# Tuning a minibinder against a cupin protein

We start with an 80-residue helical minibinder, resting mainly by helices 1 and 4 on a quercetin dioxygenase-like cupin family protein from Streptosporangiales.

Target: MSVVPESVVPGSFVSGTEARRIETPNGVMTTLASPTQGRAGQAVWRVDAKPGMVGPVHAFDTELVWTWLSGAAVVRLGGERYEVGPGDTMVLPADVSRQMYADPEHGFVSVVVASAGARVYNPGGVSDPDACALAPKATERLVPLWAR

Starting design: SDLSKELFQQFEFMGFIKDKKDVEEGREIFKNQKIEPDEDPDVILEKIKEKVKNNPKLKKAFKKFEKVAKQLIKELFKEQ

The two are predicted to dock like this:
Amino acid sequence: MSVVPESVVPGSFVSGTEARRIETPNGVMTTLASPTQGRAGQAVWRVDAKPGMVGPVHAFDTELVWTWLSGAAVVRLGGERYEVGPGDTMVLPADVSRQMYADPEHGFVSVVVASAGARVYNPGGVSDPDACALAPKATERLVPLWAR
Amino acid sequence: SDLSKELFQQFEFMGFIKDKKDVEEGREIFKNQKIEPDEDPDVILEKIKEKVKNNPKLKKAFKKFEKVAKQLIKELFKEQ
Repeated sequence: MSVVPESVVPGSFVSGTEARRIETPNGVMTTLASPTQGRAGQAVWRVDAKPGMVGPVHAFDTELVWTWLSGAAVVRLGGERYEVGPGDTMVLPADVSRQMYADPEHGFVSVVVASAGARVYNPGGVSDPDACALAPKATERLVPLWAR
Repeated sequence: SDLSKELFQQFEFMGFIKDKKDVEEGREIFKNQKIEPDEDPDVILEKIKEKVKNNPKLKKAFKKFEKVAKQLIKELFKEQ
């Protein structure tokens, strides 16, 4: 059943206290705006990464913008390494592999922006014809729950 | 079904299970679940819980994932 609001101003406010929160072993993903949360044409979410978190190697099929608000991380993007901290922003191109390493003492907090419908995948499975049967297939792409 | 496939993809992507043997077993279990879009989320989750109960690592990982899976299922039904 669809929700039909009383006003003609659709989805302009997303409550921070009622925000969708997804707790994962790597940290907490909080949706700030998305197609289902505020009817946004973008997906915007907050990442609270646990100290010492080592994220998955992954890519997105669209550009992402990451801005760090606290803590620190090392970001491997393609063949390059970046040390990021509060106030830093990275523009992560579509289809370039990345992996994030959260500060071992403080973790990090960041805000991420992507186009609505941005899908994540494991690039190693696409580019490795010798991958074992256990490796995820690169063509298996998904919109992360926190971005839906 | 597509829903069961997505549940496993989210389960793996979020990092609830990392050991390759356990990932392979879990993928097969989720792949074989038949889920209807308007099925009661608690019934769906109980079916999966029963199938993973004899693998201690999957059982533990699924217990942690269960809340997230329920959120995902509800979001998908809301969009239907």

Helix 1 lies along the target's Leu142 to Trp146, while helix 4 touches its Arg20, Ile22 and Leu145. Both form salt bridges with the target's Arg148. Each step mutates the current lead, initially this design, and is compared with it. Every structure and change in binding here is computed, not measured.

## Step 1: V68N

V68N, in helix 4, is predicted to be neutral. Like valine, asparagine touches the target's Ile22, and it adds a hydrogen bond to the backbone of Glu23, while the binder's Gln71 reaches the target's Arg20. The bond may only repay the cost of taking an amide out of water.

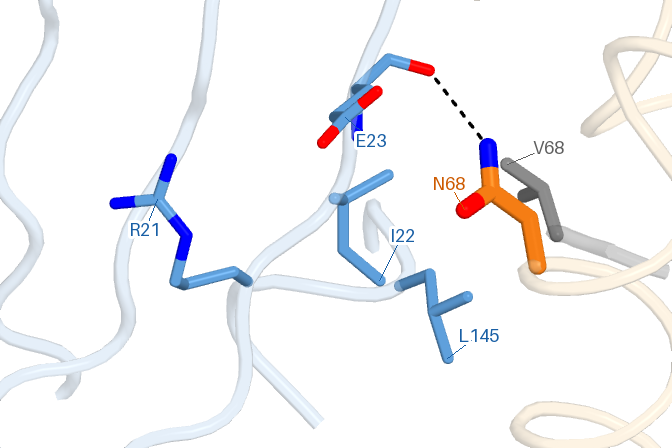
V68N, with the old side chain gray, the new one orange, and target Arg21, Ile22, Glu23 and Leu145 blue. Here and below, any dashes link polar atoms that lie close in one sampled model; the text counts only contacts that most of the models share.

## Step 2: D38G and V68N

Pairing the loop mutation D38G with V68N leaves predicted affinity unchanged. Position 38 has no lasting target contact with either residue, and the binder's Asn68 and Gln71 behave as before.

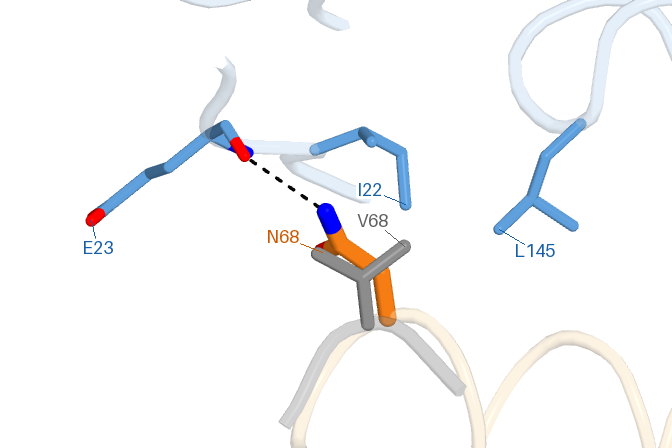
V68N beside target Ile22, Glu23 and Leu145.

## Step 3: K20Q

K20Q, in helix 2, is level with the current lead by the score. Lysine only grazes the target's Leu134, whereas uncharged glutamine settles against it, apparently to little effect.

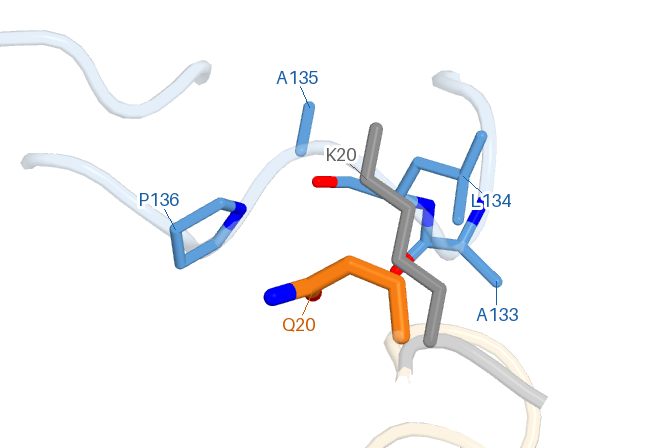
K20Q with target Ala133, Leu134, Ala135 and Pro136.

## Step 4: K20R and K78E

K20R with K78E, in helix 4, is strongly disfavored by the calculation. The binder's Arg20 loses lysine's faint touch on the target's Leu134, and position 78 makes no regular contact before or after. The contacts do not explain so large a drop.

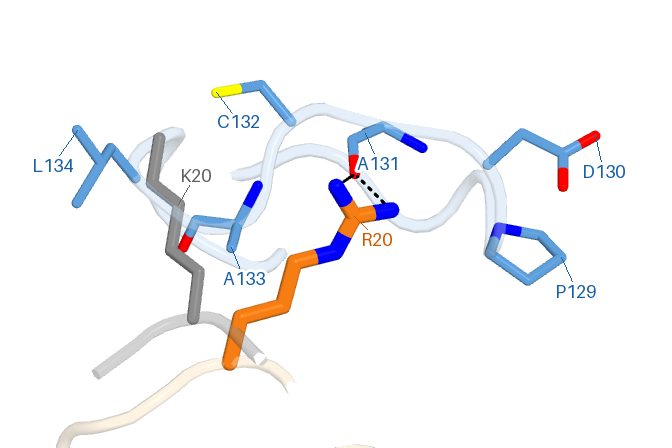
K20R near the target segment from Pro129 to Leu134.

## Step 5: E24D

E24D, in helix 2, is predicted to be neutral. Aspartate keeps the charge but is shorter, and no longer rests on the target's Leu134. That contact seems dispensable, and the starting design remains the current lead.

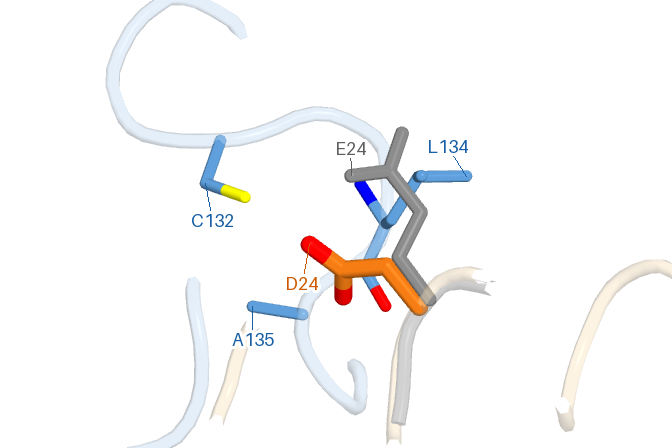
E24D with target Cys132, Leu134 and Ala135.

## Step 6: K20Q and V68N

Together, K20Q and V68N leave predicted binding about where it was. The binder's Gln20 brushes the target's Ala133, and its Asn68 and Gln71 repeat their earlier contacts. Its Glu75 also gains a hydrogen bond to the target's Thr36, so extra polar contacts need not bring a predicted gain.

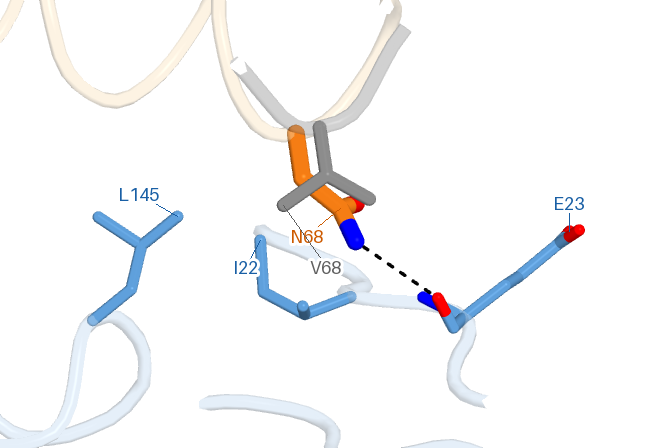
V68N alongside target Ile22, Glu23 and Leu145.

## Step 7: V68N and L76I

V68N with L76I, both in helix 4, is predicted to improve binding, and the pair enters the current lead. Asn68 bonds to the backbone of the target's Glu23 but leaves Ile22, and the binder's Gln71 meets the target's Leu145. Ile76, like the leucine before it, only skims the target's Arg148.

Since V68N alone is neutral, the branched isoleucine seems to matter, perhaps by adjusting how the helix sits. Whether it needs Asn68 is untested.

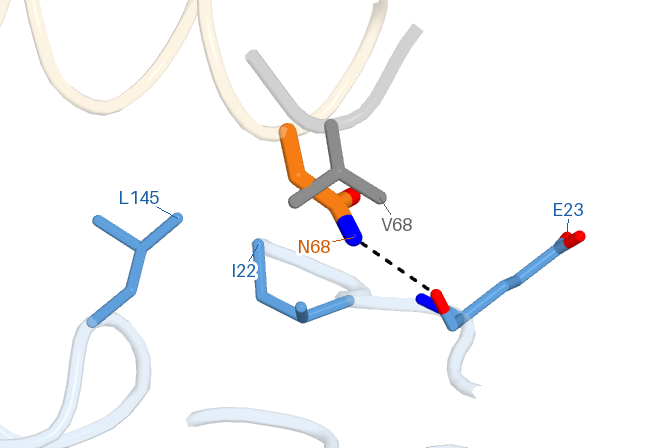
V68N next to target Ile22, Glu23 and Leu145.

## Step 8: F13E

With F13E, in helix 1, predicted affinity decreases sharply. Phenylalanine lies against the target's Val120, Pro144 and Trp146. Glutamate keeps only Val120 and adds a hydrogen bond to His58, while the binder's Gln9 bonds to the backbone of the target's Glu140. These bonds are probably poor compensation for replacing an aromatic ring with a charge on a hydrophobic patch.

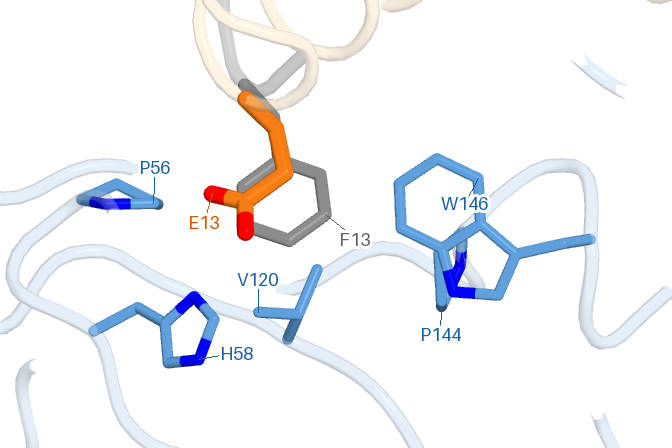
F13E among target Pro56, His58, Val120, Pro144 and Trp146.

## Step 9: G15V and E75H

G15V, in a loop, with E75H, in helix 4, is predicted to be highly deleterious. In the current lead, Gly15 grazes the target's Pro25 and Glu75 forms a salt bridge with its Arg20. The variant cannot be placed reliably on the target. Valine might strain a loop that needs glycine's flexibility, but the two mutations cannot be separated.

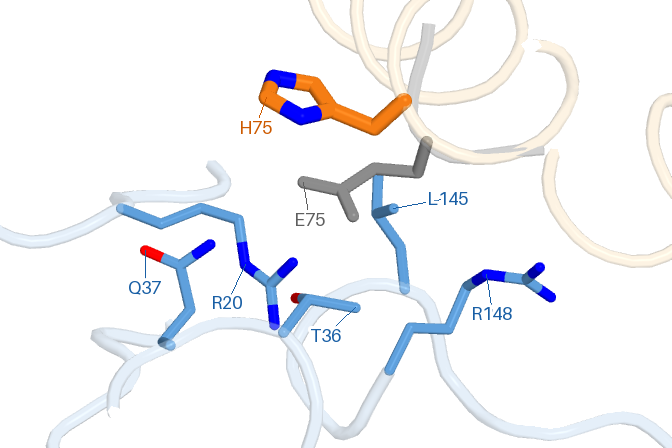
E75H laid onto the earlier design's pose, with target Arg20, Thr36 and Arg148.

## Step 10: E75Q

E75Q is favored by the calculation and joins the current lead. The salt bridge to the target's Arg20 goes, and glutamine rests on its Thr36. The binder's Ile76 now lies against the target's Arg148 and its Glu79 against Thr36, while its Gln71 leaves Leu145. A neutral side chain of similar size may let this end of helix 4 fit more closely, outweighing the lost charge pair.

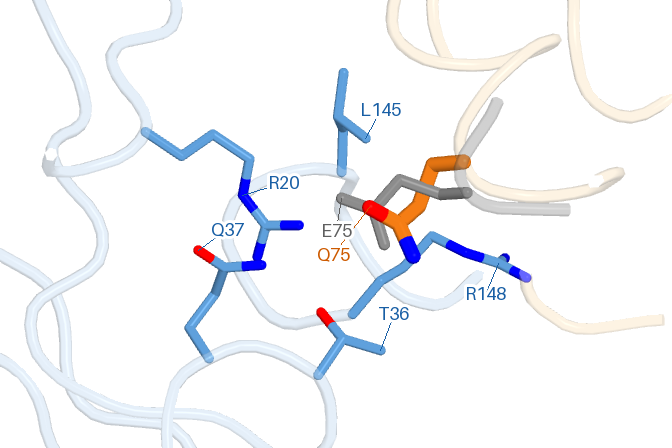
E75Q with target Arg20, Thr36, Gln37, Leu145 and Arg148.

## Step 11: Q10E and K20I

Q10E, in helix 1, with K20I is far inferior by the score. The binder's Gln10 hydrogen-bonds to the target backbone at Val143 and Leu145. Glutamate keeps the surrounding packing and gains a salt bridge with Arg148, but loses the Val143 bond, plausibly because it lacks the amide's hydrogen donor.

The binder's Ile20 loses lysine's light touch on the target's Ser127. Its Ile76 and Glu79 give up the packing just gained, although Asn68 returns to the target's Ile22. Either mutation could contribute to the drop.

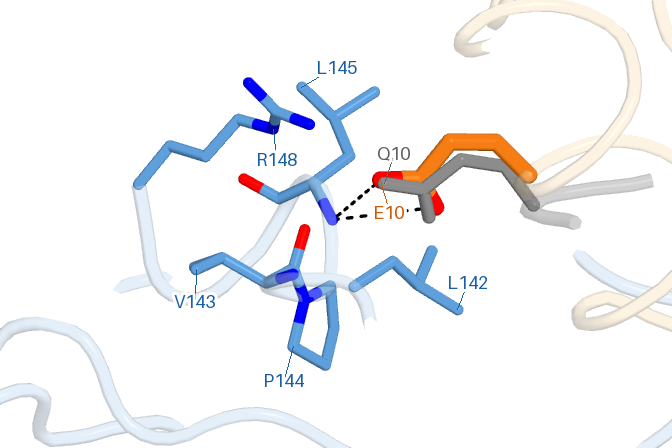
Q10E against target Leu142 to Leu145 and Arg148.

## Step 12: E12Q and N68D

E12Q, in helix 1, with N68D is predicted to impair binding severely, and no dependable pose emerges. The binder's Glu12 has no persistent target contact, whereas its Asn68 bonds to the backbone of the target's Glu23. Aspartate would put a negative charge near that acidic residue, a possible cause that this pair cannot establish.

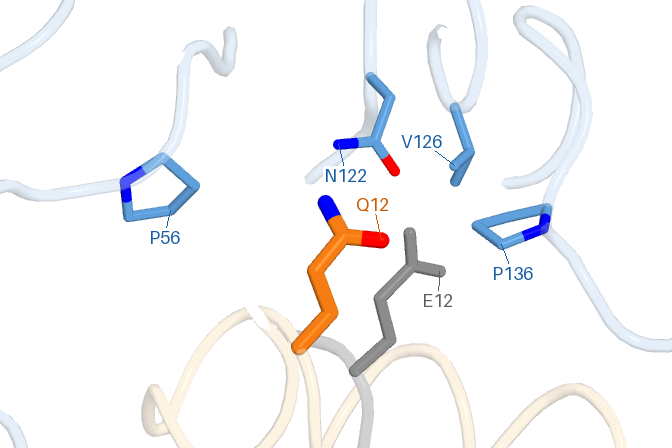
E12Q with target Pro56, Asn122, Val126 and Pro136.

## Step 13: Q10E and M14L

For Q10E with M14L, both in helix 1, predicted affinity decreases steeply, and the binder's placement becomes uncertain. In the current lead, flexible Met14 fits among the target's Ile22, Thr24, Leu145 and Trp146, where branched leucine might sit less well. Both variants carrying Q10E fare badly, which casts suspicion on it without isolating it.

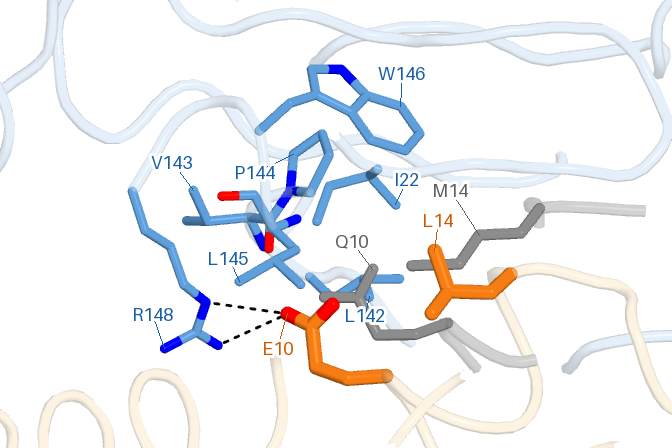
Q10E and M14L with target Ile22, Leu142 to Trp146, and Arg148.

## Step 14: F16K and K20E

The calculation heavily disfavors F16K, in a loop, combined with K20E, and finds no trustworthy pose. In the current lead, Phe16 covers the target's Thr24 and Pro25, while Lys20 just brushes its Ser127. Losing the ring's nonpolar contact is a plausible cause, though the charge reversal could also matter.

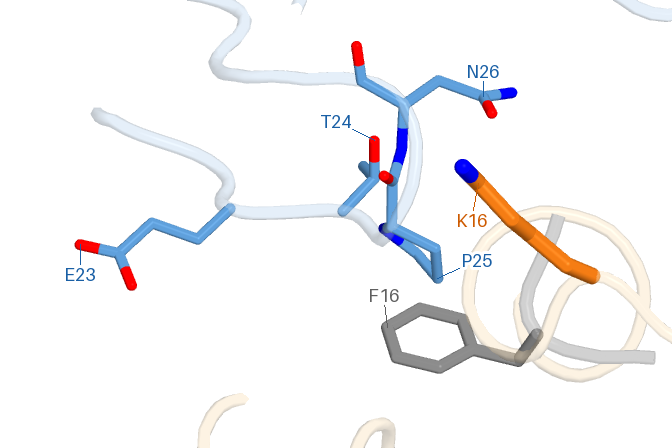
F16K laid onto the earlier design's pose, beside target Glu23 to Asn26.

## Step 15: K20Q and G26M

With K20Q and G26M, both in helix 2, predicted affinity increases, and both pass into the current lead. Neither new side chain holds a target contact. Elsewhere, the binder's Glu6 and Phe13 gain packing on the target's Leu142, and its Asn68 on Ile22.

Methionine suits a helix better than glycine and might steady the fold. K20Q was neutral earlier, but in a different background, so the credit stays with the pair.

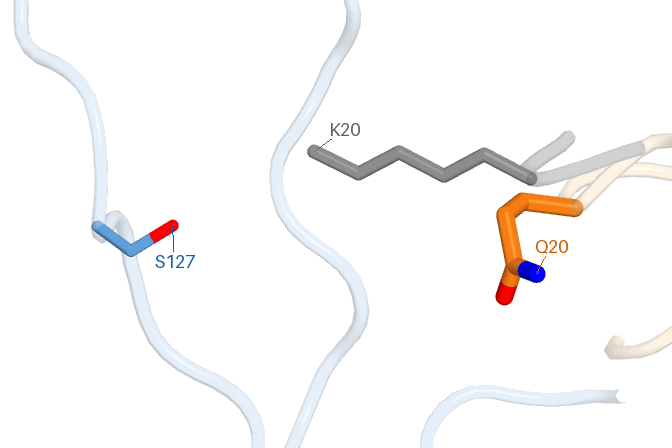
K20Q near target Ser127.

## Step 16: E6Q

E6Q, in helix 1, is predicted to impair binding. Glutamate touches the target's Leu142 and forms a salt bridge with Arg148, whereas glutamine keeps only a hydrogen bond to Arg148. The binder's Leu72 replaces its Ile76 against that arginine. Unlike the charge at position 75, this one appears to be worth keeping.

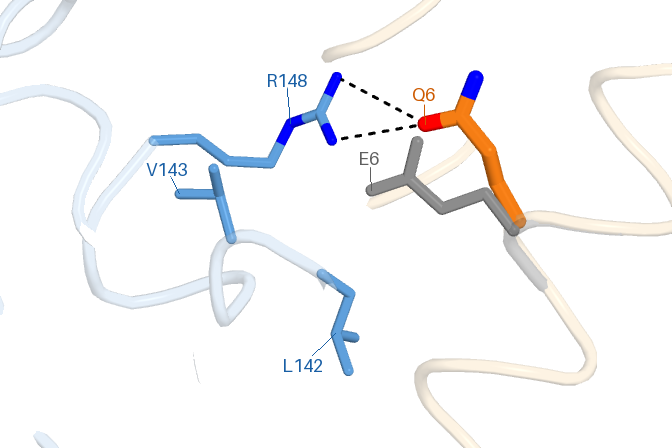
E6Q with target Leu142, Val143 and Arg148.

## The final design

The best design comes from step 15 and carries K20Q, G26M, V68N, E75Q and L76I. It is far superior to the start by the score, with a confidently modelled interface.

Final design: SDLSKELFQQFEFMGFIKDQKDVEEMREIFKNQKIEPDEDPDVILEKIKEKVKNNPKLKKAFKKFEKNAKQLIKQIFKEQ

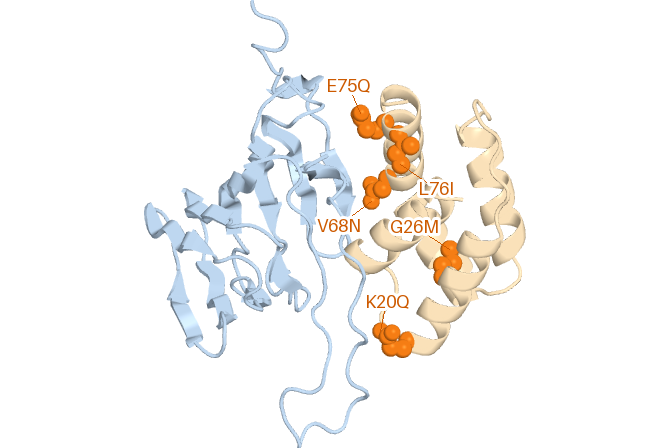
The final complex, with the target pale blue, the binder pale orange, and side chains that differ from the start as orange spheres.

## What this target wants

On helix 1, the predictions favor an aromatic ring at binder position 13, against the target's Val120, Leu142, Pro144 and Trp146, and an acid at position 6, facing Arg148. They also support keeping the binder's Gln10 for backbone hydrogen bonds and its Met14 and Phe16 for nonpolar packing, though these were only changed alongside other mutations.

On helix 4, they favor neutral glutamine at position 75, against the target's Thr36, and isoleucine at 76, against Arg148, with asparagine at 68 beside the Glu23 backbone. On helix 2, Gln20 and Met26 are favored together, probably acting indirectly.

The predictions argue against putting an acid on the hydrophobic patch or neutralizing the binder's Glu6, and more tentatively against acids at its positions 10 and 68. A new hydrogen bond or salt bridge is not enough: the favored designs preserve the nonpolar contacts at the heart of the interface.